# Redesigning an Antibody Interface on a Cullin Neddylation Domain

The target is the cullin neddylation domain-containing protein from Digenea, and the binder is an antibody Fv with one heavy and one light chain, each numbered sequentially.

Target sequence: MPLTPENQVQSITVKESEPERQETRARADENRRYVIEATIVRVMKARKTLGHGQLVVEVIEQLKSRFVPTPVMIKQRIESLIEREFLARMEDDRRVYRYLA

Starting binder sequence: VH: DVQLQESGPSLVKPSQTLSLTCSVTGDSVTGKSWSWIRKFPGNRLEYMGYVRTSGSPYYNPSLKSRISITRDTSKNQYYLDLNSVTTEDTATYYCANVGGVYWGQGTLVTVSA VL: DIVLTQSPATLSVTPGNSVSLSCRASQSIVPFLHWYQQKSHESPRLLIKFADVAMSGIPSRFSGSGSGTDFTLSINSVETEDFGMYFCQQGVAKPFTFGGGTKLEIK

Backbone model:
């Protein structure tokens, strides 16, 4: 959905308000979160266990042609997957993740 | 060995608050995220919400401000409160972990005058 | 909300035969599609996680597959204990949603 200047062009184009721009960005952010999470699950499903640094590298490598996720974005998605019990931290090394299935 | 047990009334009058307890054994209530799920007559399932390990909740927007999910770490329990019920809230209510591995037996709650 | 459409609503089968149950999502959710079984008077039982990963203790006759929006639960050589309801569930977009279910019944 194209962004337009806030004011004025009547009737012919729908002017995107700040709430509408925020909604559009929220949808795009939600899609990025989905893509990062799906990639993490795919990597972890194959690896079964993997350290944080290696997981970040593999996720970036698989996604770089679409968009480049930051390490912070990846960490946030890992934490969300742990919250939903798709992953767990290893008991004896919390920098290592285990695939739960 | 994780086990979940729902408890609460089986009959609630319209406009009242439906209150259920899930008792957790074999794990700490702070060790997982815990959810409430209900099954309506006709086999439709609805994910109502959950409480995170942090204690903060997530609620299905369809339930808006009617729902509250809380926990008590000293009793190892978590709770559902659903305000202002109608006959449309008649369902079997389940507690479960968010991962869906452990479920209570379910408790039928009928909303009727 | 992501709508999950299960078909058929009812599937009648003679034990020993194989069946496939369909779940179609209103948008791509792969791999975050999960399958549950619910027998009469029992709680749901998680069978398949992430479209194709069988849970520990699930008989090998159960398998899942799918991509994008179209997902299948297959049961090879149905046994009498398999009759009941089957639900798919997506766990990626809030609110998490379930399909309407497929009833597997004896022919």
């Amino acid at each position: 959905m194209p962004l337009t200047p806030e004011n004025q062009v009547q009737s012919i184009t729908v002017k995107e308000s700040e709430p509408e721009r925020q909604e559009t960005r929220a949808r795009a952010d939600e899609n990025r979160r989905y893509v990062i999470e799906a990639t993490i699950v795919r990597v972890m499903k194959a690896r079964k266990t993997l350290g944080h640094g290696q997981l970040v590298v593999e996720v970036i490598e698989q996604l770089k042609s679409r968009f480049v996720p930051t390490p912070v974005m990846i960490k946030q998605r890992i934490e969300s997957l742990i919250e939903r019990e798709f992953l767990a931290r290893m008991e004896d090394d919390r920098r290592v993740y285990r695939y739960l299935a | 060995d994780v086990q979940l047990q729902e408890s609460g009334p089986s009959l609630v009058k319209p406009s009242q608050t439906l209150s259920l307890t899930c008792s957790v054994t074999g794990d700490s209530v702070t060790g997982k995220s815990w959810s409430w799920i209900r099954k309506f007559p006709g086999n439709r399932l609805e994910y109502m919400g959950y409480v995170r390990t942090s204690g903060s909740p997530y609620y299905n927007p369809s339930l808006k401000s009617r729902i509250s999910i809380t926990r008590d770490t000293s009793k190892n329990q978590y709770y559902l409160d659903l305000n202002s019920v109608t006959t449309e809230d008649t369902a079997t209510y389940y507690c479960a972990n968010v991962g869906g591995v452990y479920w209570g037996q379910g408790t039928l709650v009928t909303v009727s005058a | 909300d992501i709508v999950l459409t299960q078909s058929p609503a009812t599937l009648s089968v003679t034990p020993g035969n194989s069946v496939s149950l369909s779940c179609r999502a209103s948008q791509s959710i792969v791999p975050f599609l999960h399958w549950y079984q619910q027998k009469s008077h029992e709680s749901p039982r998680l069978l398949i996680k992430f479209a194709d990963v069988a849970m520990s203790g699930i008989p090998s006759r159960f398998s899942g597959s799918g991509s994008g929006t179209d997902f299948t639960l297959s049961i090879n050589s149905v046994e009498t204990e398999d009759f009941g309801m089957y639900f798919c569930q997506q766990g990626v977009a809030k609110p998490f949603t379930f399909g309407g279910g497929t009833k597997l019944e004896i022919k």

Every structure and every binding change described here is computed, the changes being read from how a structure prediction model rates each variant's interface; none of it has been measured.

## The light-chain CDR-L1 loop and its neighbors

The first variant joins two light-chain changes, P31I in CDR-L1 and M55L in CDR-L2. Its predicted binding strength is much higher than that of the starting design, so I31 and L55 enter the working design. Light-chain P31 rests against target A38 and V41, and I31 keeps both contacts. M55 makes only marginal contact with target A101, and L55 has no steady contact at all. Nearby, light-chain V30 now lies against target Y34 but loses its backbone hydrogen bond there, while light-chain S28 loses its own hydrogen bond to Y34. Isoleucine suits an apolar surface, but the contacts do not account for so large a gain, and the two changes are not separated.

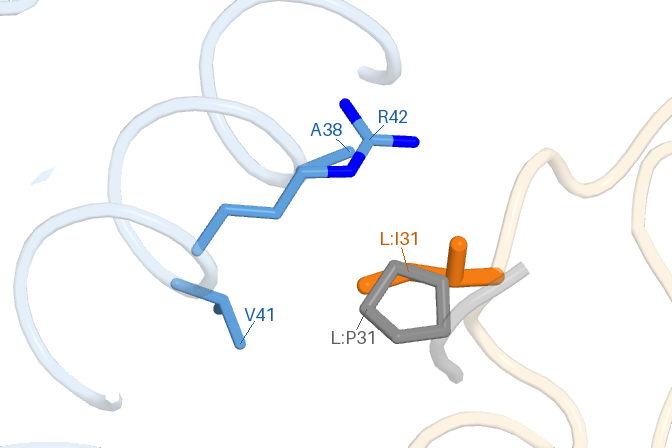
Light-chain P31I beside target A38, V41 and R42, with the old side chain in gray, the new one in orange and the target's residues in blue. Throughout, dashed lines are the polar contacts of just the one model drawn; the text follows the consensus of the predictions, so the two can differ.

Next come three light-chain changes together: F32G and H34F in CDR-L1, and F96L in CDR-L3. Assuming the binder acquires F32G/H34F/F96L, its complex with the target is predicted to be far less stable, and the working design stays as it was. There, F32 covers target E37, A38, V41, L81 and F86, H34 sits against F86, and F96 lies on R84. The model finds no reliable placement for the variant, so its new contacts cannot be read. Glycine has no side chain with which to cover the apolar patch, which probably contributes, though the other two changes may share the blame.

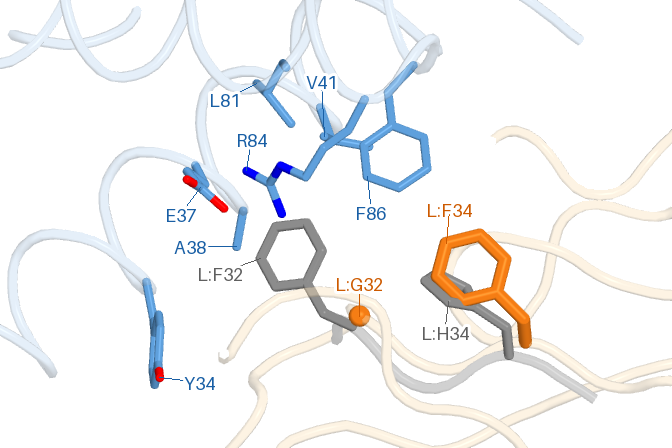
Light-chain F32G and H34F near target Y34, E37, A38, V41, L81, R84 and F86.

Light-chain V30I, in CDR-L1, is tested alone. Relative to the working design, it is predicted to make the binder a poorer partner for the target, and V30 is kept. V30 touches target Y34; the longer I30 reaches Y34, V35 and A38, and heavy-chain N97 also comes to rest against target E85. More contact goes with a weaker prediction here, and the contact list does not say why.

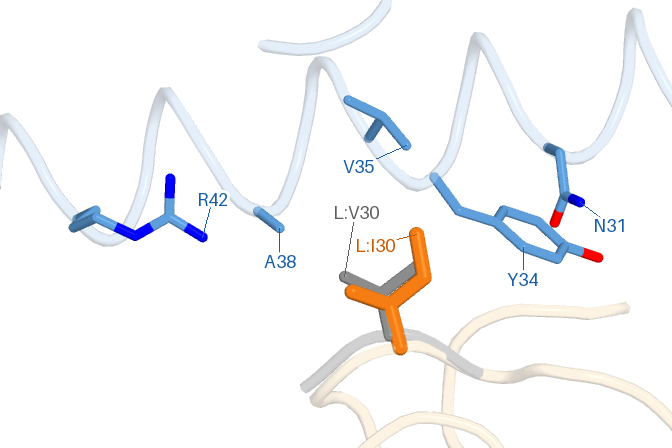
Light-chain V30I beside target N31, Y34, V35, A38 and R42.

## Heavy-chain loops over E83, R84 and E85

Heavy-chain V98N changes the tip of CDR-H3. The predicted consequence is weakened binding, so V98 remains. V98 lies against target R84. N98 gives up that contact, and its side chain instead hydrogen-bonds to the backbone of target E83, while heavy-chain N97 gains contact with E85. A likely reading is that the new polar bond does not repay the lost packing against R84.

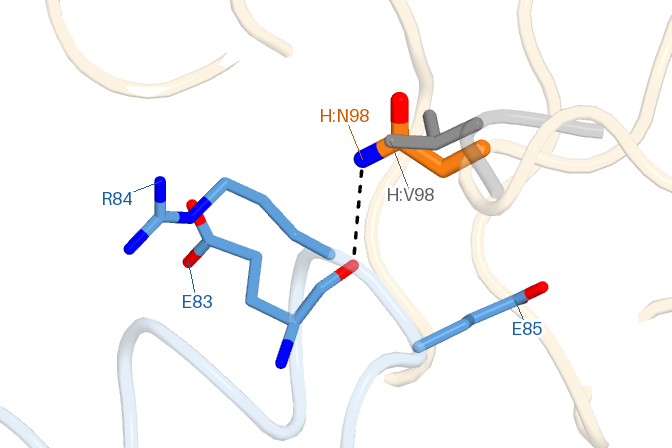
Heavy-chain V98N near target E83, R84 and E85.

The same heavy-chain position is changed again in V98L, this time with light-chain S28Q in CDR-L1. For V98L/S28Q against the target, the prediction is unfavorable, and neither change is kept. L98 still rests on target R84, as V98 does, and Q28 has the same fringe contact with target N31 and Y34 as S28. The one recorded loss is elsewhere: light-chain F32 no longer meets target F86. That may matter, since both rings are apolar, but the pair of changes cannot be untangled.

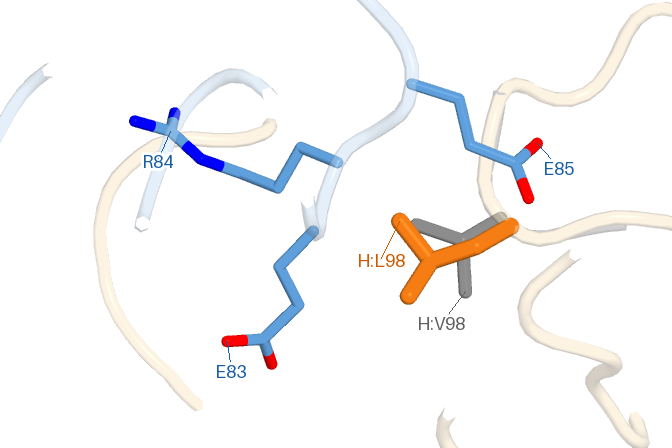
Heavy-chain V98L near target E83, R84 and E85.

Heavy-chain S33N, in CDR-H1, is a single change. Binding strength for this variant is predicted to be much higher than for the working design, and N33 is carried forward. The S33 side chain hydrogen-bonds to the backbone of target E83, and its own backbone hydrogen-bonds to target E85. N33 makes both bonds as well. Asparagine is also polar, which fits the bonds surviving, but the unchanged contacts leave the size of the gain unexplained.

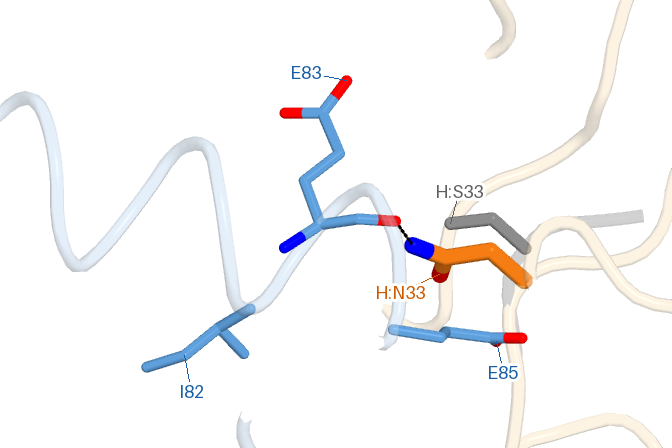
Heavy-chain S33N near target I82, E83 and E85.

## The apolar patch under F32, and heavy-chain Y50

Three changes arrive together: heavy-chain G99V in CDR-H3, with light-chain I31E and F32K in CDR-L1. Assuming the binder acquires G99V/I31E/F32K, the modelled complex becomes far less stable, and the working design is unchanged. In it, the backbone of G99 hydrogen-bonds to target E85, I31 lies against A38 and V41, and F32 covers E37, A38, V41 and L81. The variant's placement is too uncertain to interpret. Setting two charged side chains against a largely apolar patch is a plausible cause, although G99V could contribute.

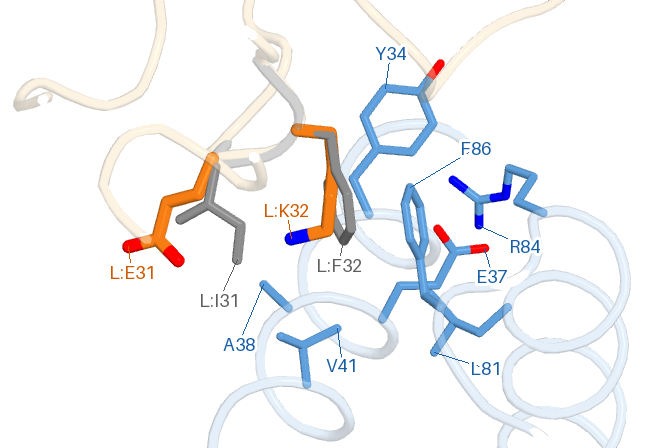
Light-chain F32K and I31E, laid onto the earlier design's pose, near target Y34, E37, A38, V41, L81, R84 and F86.

The next variant pairs light-chain H34L in CDR-L1 with light-chain V53Y in CDR-L2. Relative to the working design, H34L/V53Y is predicted to make a much poorer binder, and both changes are dropped. Y53 extends V53's contact with target K45 to Y99 and A101, and light-chain D52 gains a salt bridge with K45. Against this, L34 loses H34's contact with target F86, and light-chain K49 loses a hydrogen bond to the backbone of A101. The loss of the aromatic H34 from F86 may outweigh the additions, but no variant here tests it alone.

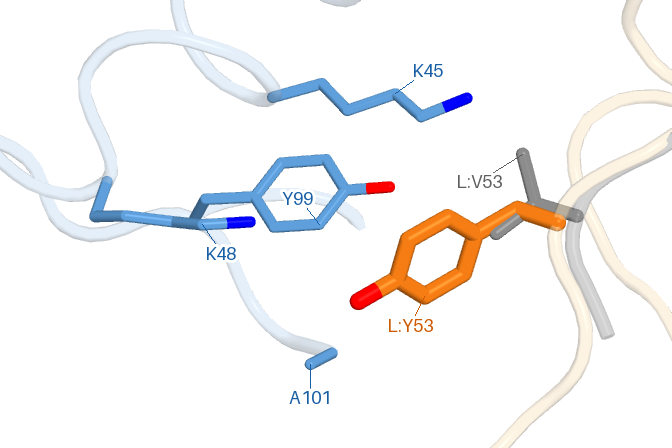
Light-chain V53Y near target K45, K48, Y99 and A101.

Heavy-chain Y50G, in CDR-H2, is combined with light-chain F32W in CDR-L1. The predicted consequence is strongly weakened binding, and the working design keeps Y50 and F32. Y50 hydrogen-bonds to target E83 and rests against it; F32 covers E37, A38, V41 and L81. Again the model cannot settle the variant's position. Glycine cannot supply the tyrosine's side-chain contacts, while tryptophan may be too bulky for the space F32 fills; the result does not tell the two effects apart.

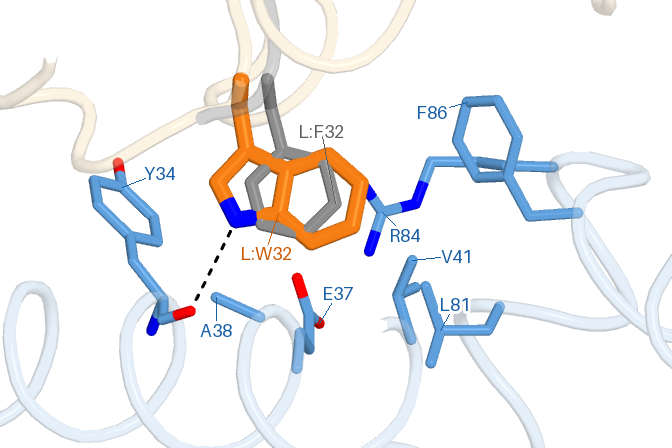
Light-chain F32W near target Y34, E37, A38, V41, L81, R84 and F86.

Heavy-chain Y50N then changes that CDR-H2 position by itself. Y50N against the target is predicted to be unfavorable, so Y50 stays. The tyrosine's hydrogen bond to target E83 and its packing there both vanish, and N50 has no steady contact with the target. Asparagine is polar too, but smaller, and probably falls short of E83.

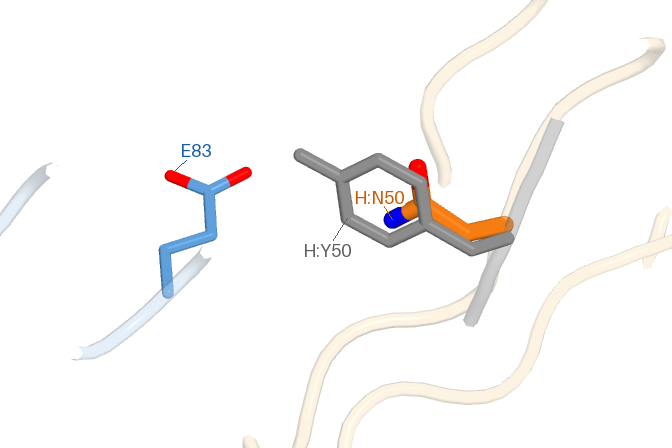
Heavy-chain Y50N near target E83.

## The CDR-L2 edge at K45 and Y99

Three more changes come as a set: heavy-chain V101I in CDR-H3, light-chain V53E in CDR-L2 and light-chain F96K in CDR-L3. Binding strength for V101I/V53E/F96K is predicted to be higher than for the working design, and all three are carried forward. Heavy-chain position 101 has no steady target contact before or after. V53 only rests against target K45, whereas E53 forms a salt bridge with K45, hydrogen-bonds to Y99 and lies against both. K96 keeps just a trace of F96's contact with target R84. Some contacts disappear: light-chain F32 with L81, light-chain K49 with the backbone of A101, and the light-chain G91 backbone with R84. The opposite charges of E53 and K45 offer the clearest explanation, though the set does not isolate it.

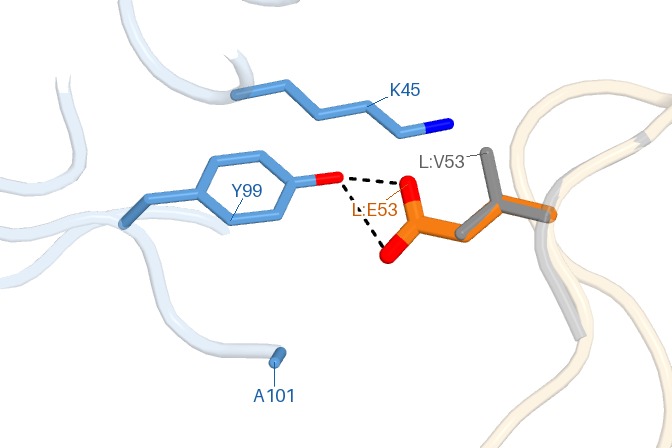
Light-chain V53E near target K45, Y99 and A101.

Heavy-chain G99R in CDR-H3 is joined to light-chain F32R in CDR-L1. Assuming the binder acquires G99R/F32R, the complex is expected to be far less stable, and both changes are rejected. G99 offers a backbone hydrogen bond to target E85, and F32 lies over Y34, E37, A38 and V41. No dependable arrangement emerges for the variant. A charged arginine is a poor match for the apolar part of F32's patch, which may explain part of the loss; the share due to G99R is unknown.

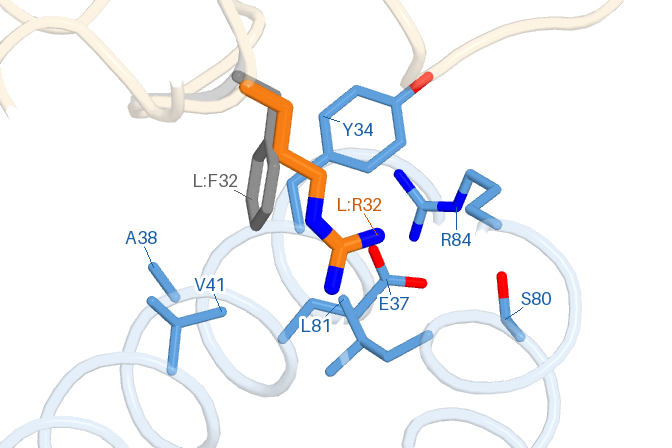
Light-chain F32R, laid onto the earlier design's pose, near target Y34, E37, A38, V41, S80, L81 and R84.

Heavy-chain G99Q, light-chain F32G and light-chain E53V are made together. Relative to the working design, they are predicted to give a much poorer binder, and none is kept. Q99 retains the backbone hydrogen bond to target E85, adds a side-chain one to the backbone of E85, and touches E85 and F86. G32, however, contacts nothing steadily, and V53 keeps only the contact with K45, without E53's salt bridge or its bond to Y99. Light-chain F50 also leaves Y99, though light-chain K49 gains contact with F86. The lost aromatic and charged contacts probably outweigh what Q99 adds, in proportions this variant cannot show.

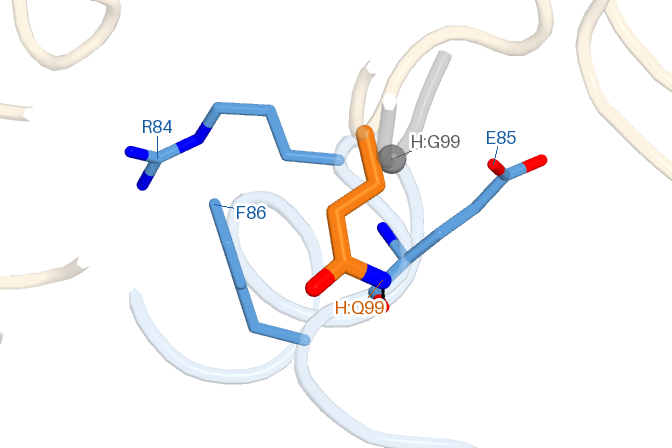
Heavy-chain G99Q near target R84, E85 and F86.

Two conservative light-chain changes follow, F32Y in CDR-L1 and D52E in CDR-L2. The predicted consequence of F32Y/D52E is strongly weakened binding, and the working design is retained. F32 covers target Y34, E37, A38 and V41, while D52 has only slight contact with K45. The variant has no trustworthy pose to compare. Tyrosine keeps the aromatic ring but adds a polar hydroxyl, which may suit this patch badly; D52E remains a possible contributor.

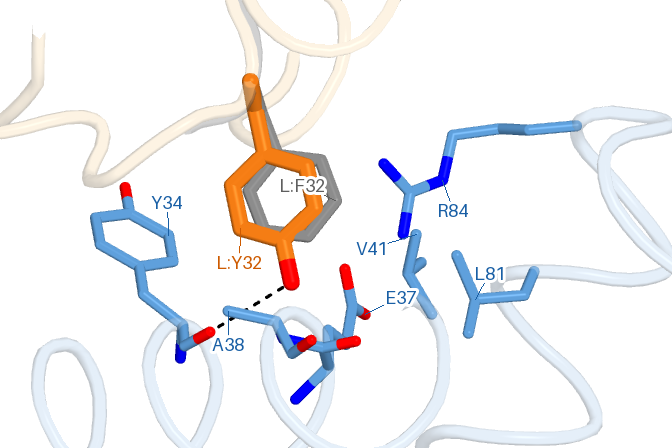
Light-chain F32Y near target Y34, E37, A38, V41, L81 and R84.

## Both chains across the interface

This variant spans both chains: heavy-chain K32I in CDR-H1, light-chain F50M in CDR-L2 and light-chain G91E in CDR-L3. K32I/F50M/G91E against the target is predicted to be strongly unfavorable, and the working design does not change. K32 rests against target E85, but I32 hardly reaches it. M50 keeps F50's contacts with V41 and F86 and loses Y99. E91 does gain a salt bridge and a backbone hydrogen bond with target R84, plus contact with F86. Elsewhere, the heavy-chain V98 backbone loses its hydrogen bond to E85. Replacing a positive lysine beside acidic E85 with an uncharged residue is one likely cost among several.

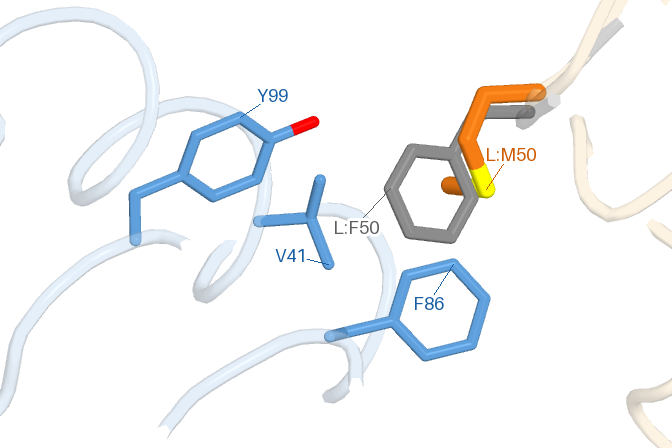
Light-chain F50M near target V41, F86 and Y99.

Three light-chain changes come next: V30I and I31F in CDR-L1, with L55I in CDR-L2. Binding strength for V30I/I31F/L55I is predicted to be lower than for the working design, so V30, I31 and L55 stay. I30 again reaches target Y34, V35 and A38, and F31 adds R42 to the A38 and V41 contacts. Position 55 remains peripheral. Meanwhile light-chain Q27 loses its contacts with target R27 and E30, and the heavy-chain V98 backbone loses its bond to E85. Those lost polar contacts may offset the added packing, but the three changes are not resolved.

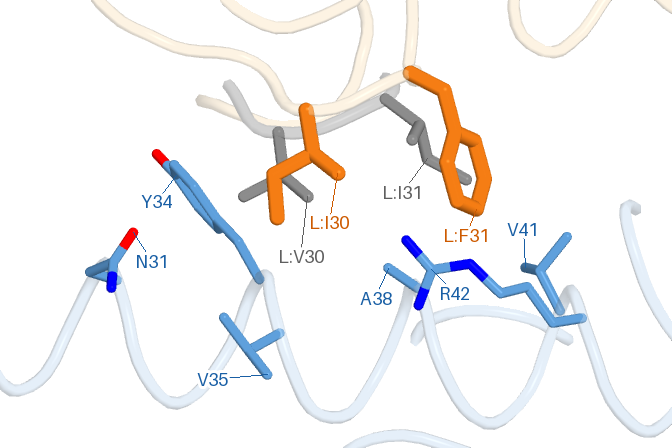
Light-chain V30I and I31F near target N31, Y34, V35, A38, V41 and R42.

Heavy-chain G99L tests that CDR-H3 position alone. Assuming the binder acquires G99L, the complex is predicted to be less stable, and G99 is kept. L99 preserves the backbone hydrogen bond to target E85 and adds contact with E85 and F86. The contacts alone would not suggest a loss, and they leave it unexplained.

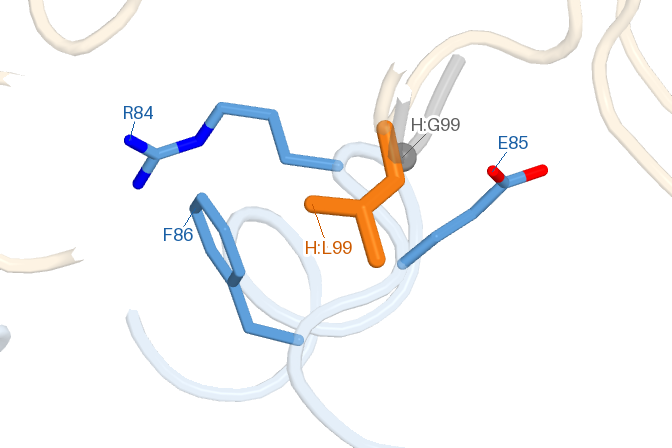
Heavy-chain G99L near target R84, E85 and F86.

Heavy-chain R52K in CDR-H2 is paired with light-chain S28N in CDR-L1. Relative to the working design, R52K/S28N is predicted to make an equivalent binder, and the working design is left as it is. K52 keeps R52's salt bridge and packing with target E83, as expected when one positive side chain replaces another. N28 stays at the margin near N31 and Y34, as S28 does, and light-chain Q27 loses contact with target R27.

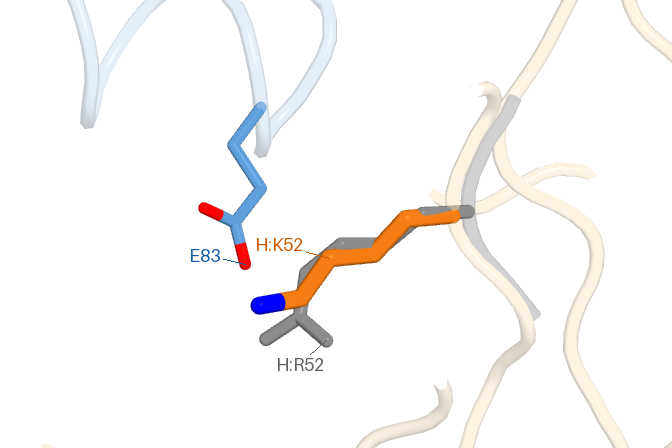
Heavy-chain R52K near target E83.

The best design overall is therefore the working design reached with V101I/V53E/F96K. It carries heavy-chain S33N and V101I and light-chain P31I, V53E, M55L and F96K, and is predicted to bind much more strongly than the start.

Final binder sequence: VH: DVQLQESGPSLVKPSQTLSLTCSVTGDSVTGKNWSWIRKFPGNRLEYMGYVRTSGSPYYNPSLKSRISITRDTSKNQYYLDLNSVTTEDTATYYCANVGGIYWGQGTLVTVSA VL: DIVLTQSPATLSVTPGNSVSLSCRASQSIVIFLHWYQQKSHESPRLLIKFADEALSGIPSRFSGSGSGTDFTLSINSVETEDFGMYFCQQGVAKPKTFGGGTKLEIK

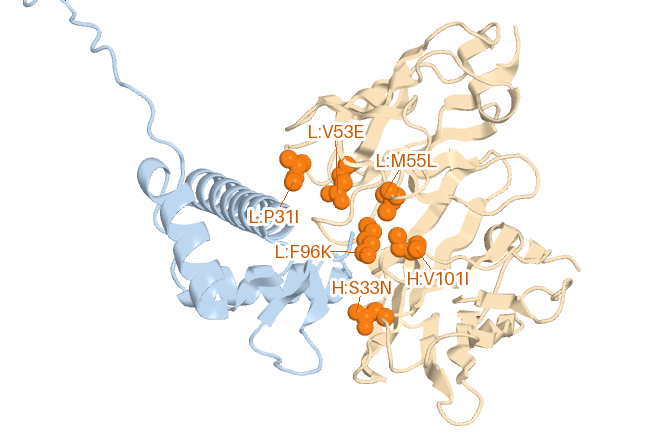
The whole final complex, with the target in pale blue, the binder in pale orange and the side chains that differ from the start as orange spheres.

## What this target wants from a binder

The predictions favor an apolar light-chain CDR-L1 over target Y34, A38 and V41. Phenylalanine at light-chain 32 is the most consistent preference: glycine, lysine, arginine, tryptophan and tyrosine all appear in much weaker variants, though always with other changes. Isoleucine suits position 31, where glutamate and phenylalanine appear only in weaker sets. Valine is preferred at position 30, since isoleucine alone weakens the prediction despite its added contacts.

Around target E83 and E85, the heavy chain is favored to offer polar or positive side chains. N33 has the clearest support, as a large gain from a single change. Y50 is better kept than replaced by asparagine, and either arginine or lysine appears acceptable at position 52. K32 plausibly belongs here too, but it was changed only within a set. G99 is best left as glycine: leucine alone is weaker, and valine, arginine and glutamine appear only in much weaker combinations. V98 is preferred to asparagine, and probably to leucine.

At the CDR-L2 edge, a negative side chain at light-chain 53 suits target K45 and can also bond to Y99. The evidence is good but shared, because E53 arrived and was removed alongside other changes. Aromatic F50 and H34 also seem worth keeping, with the same caution.

What to avoid, on these predictions, is charge or lost bulk at light-chain 32, and the assumption that more contact means better binding. Light-chain V30I and heavy-chain G99L both add contacts and are still predicted to bind less well.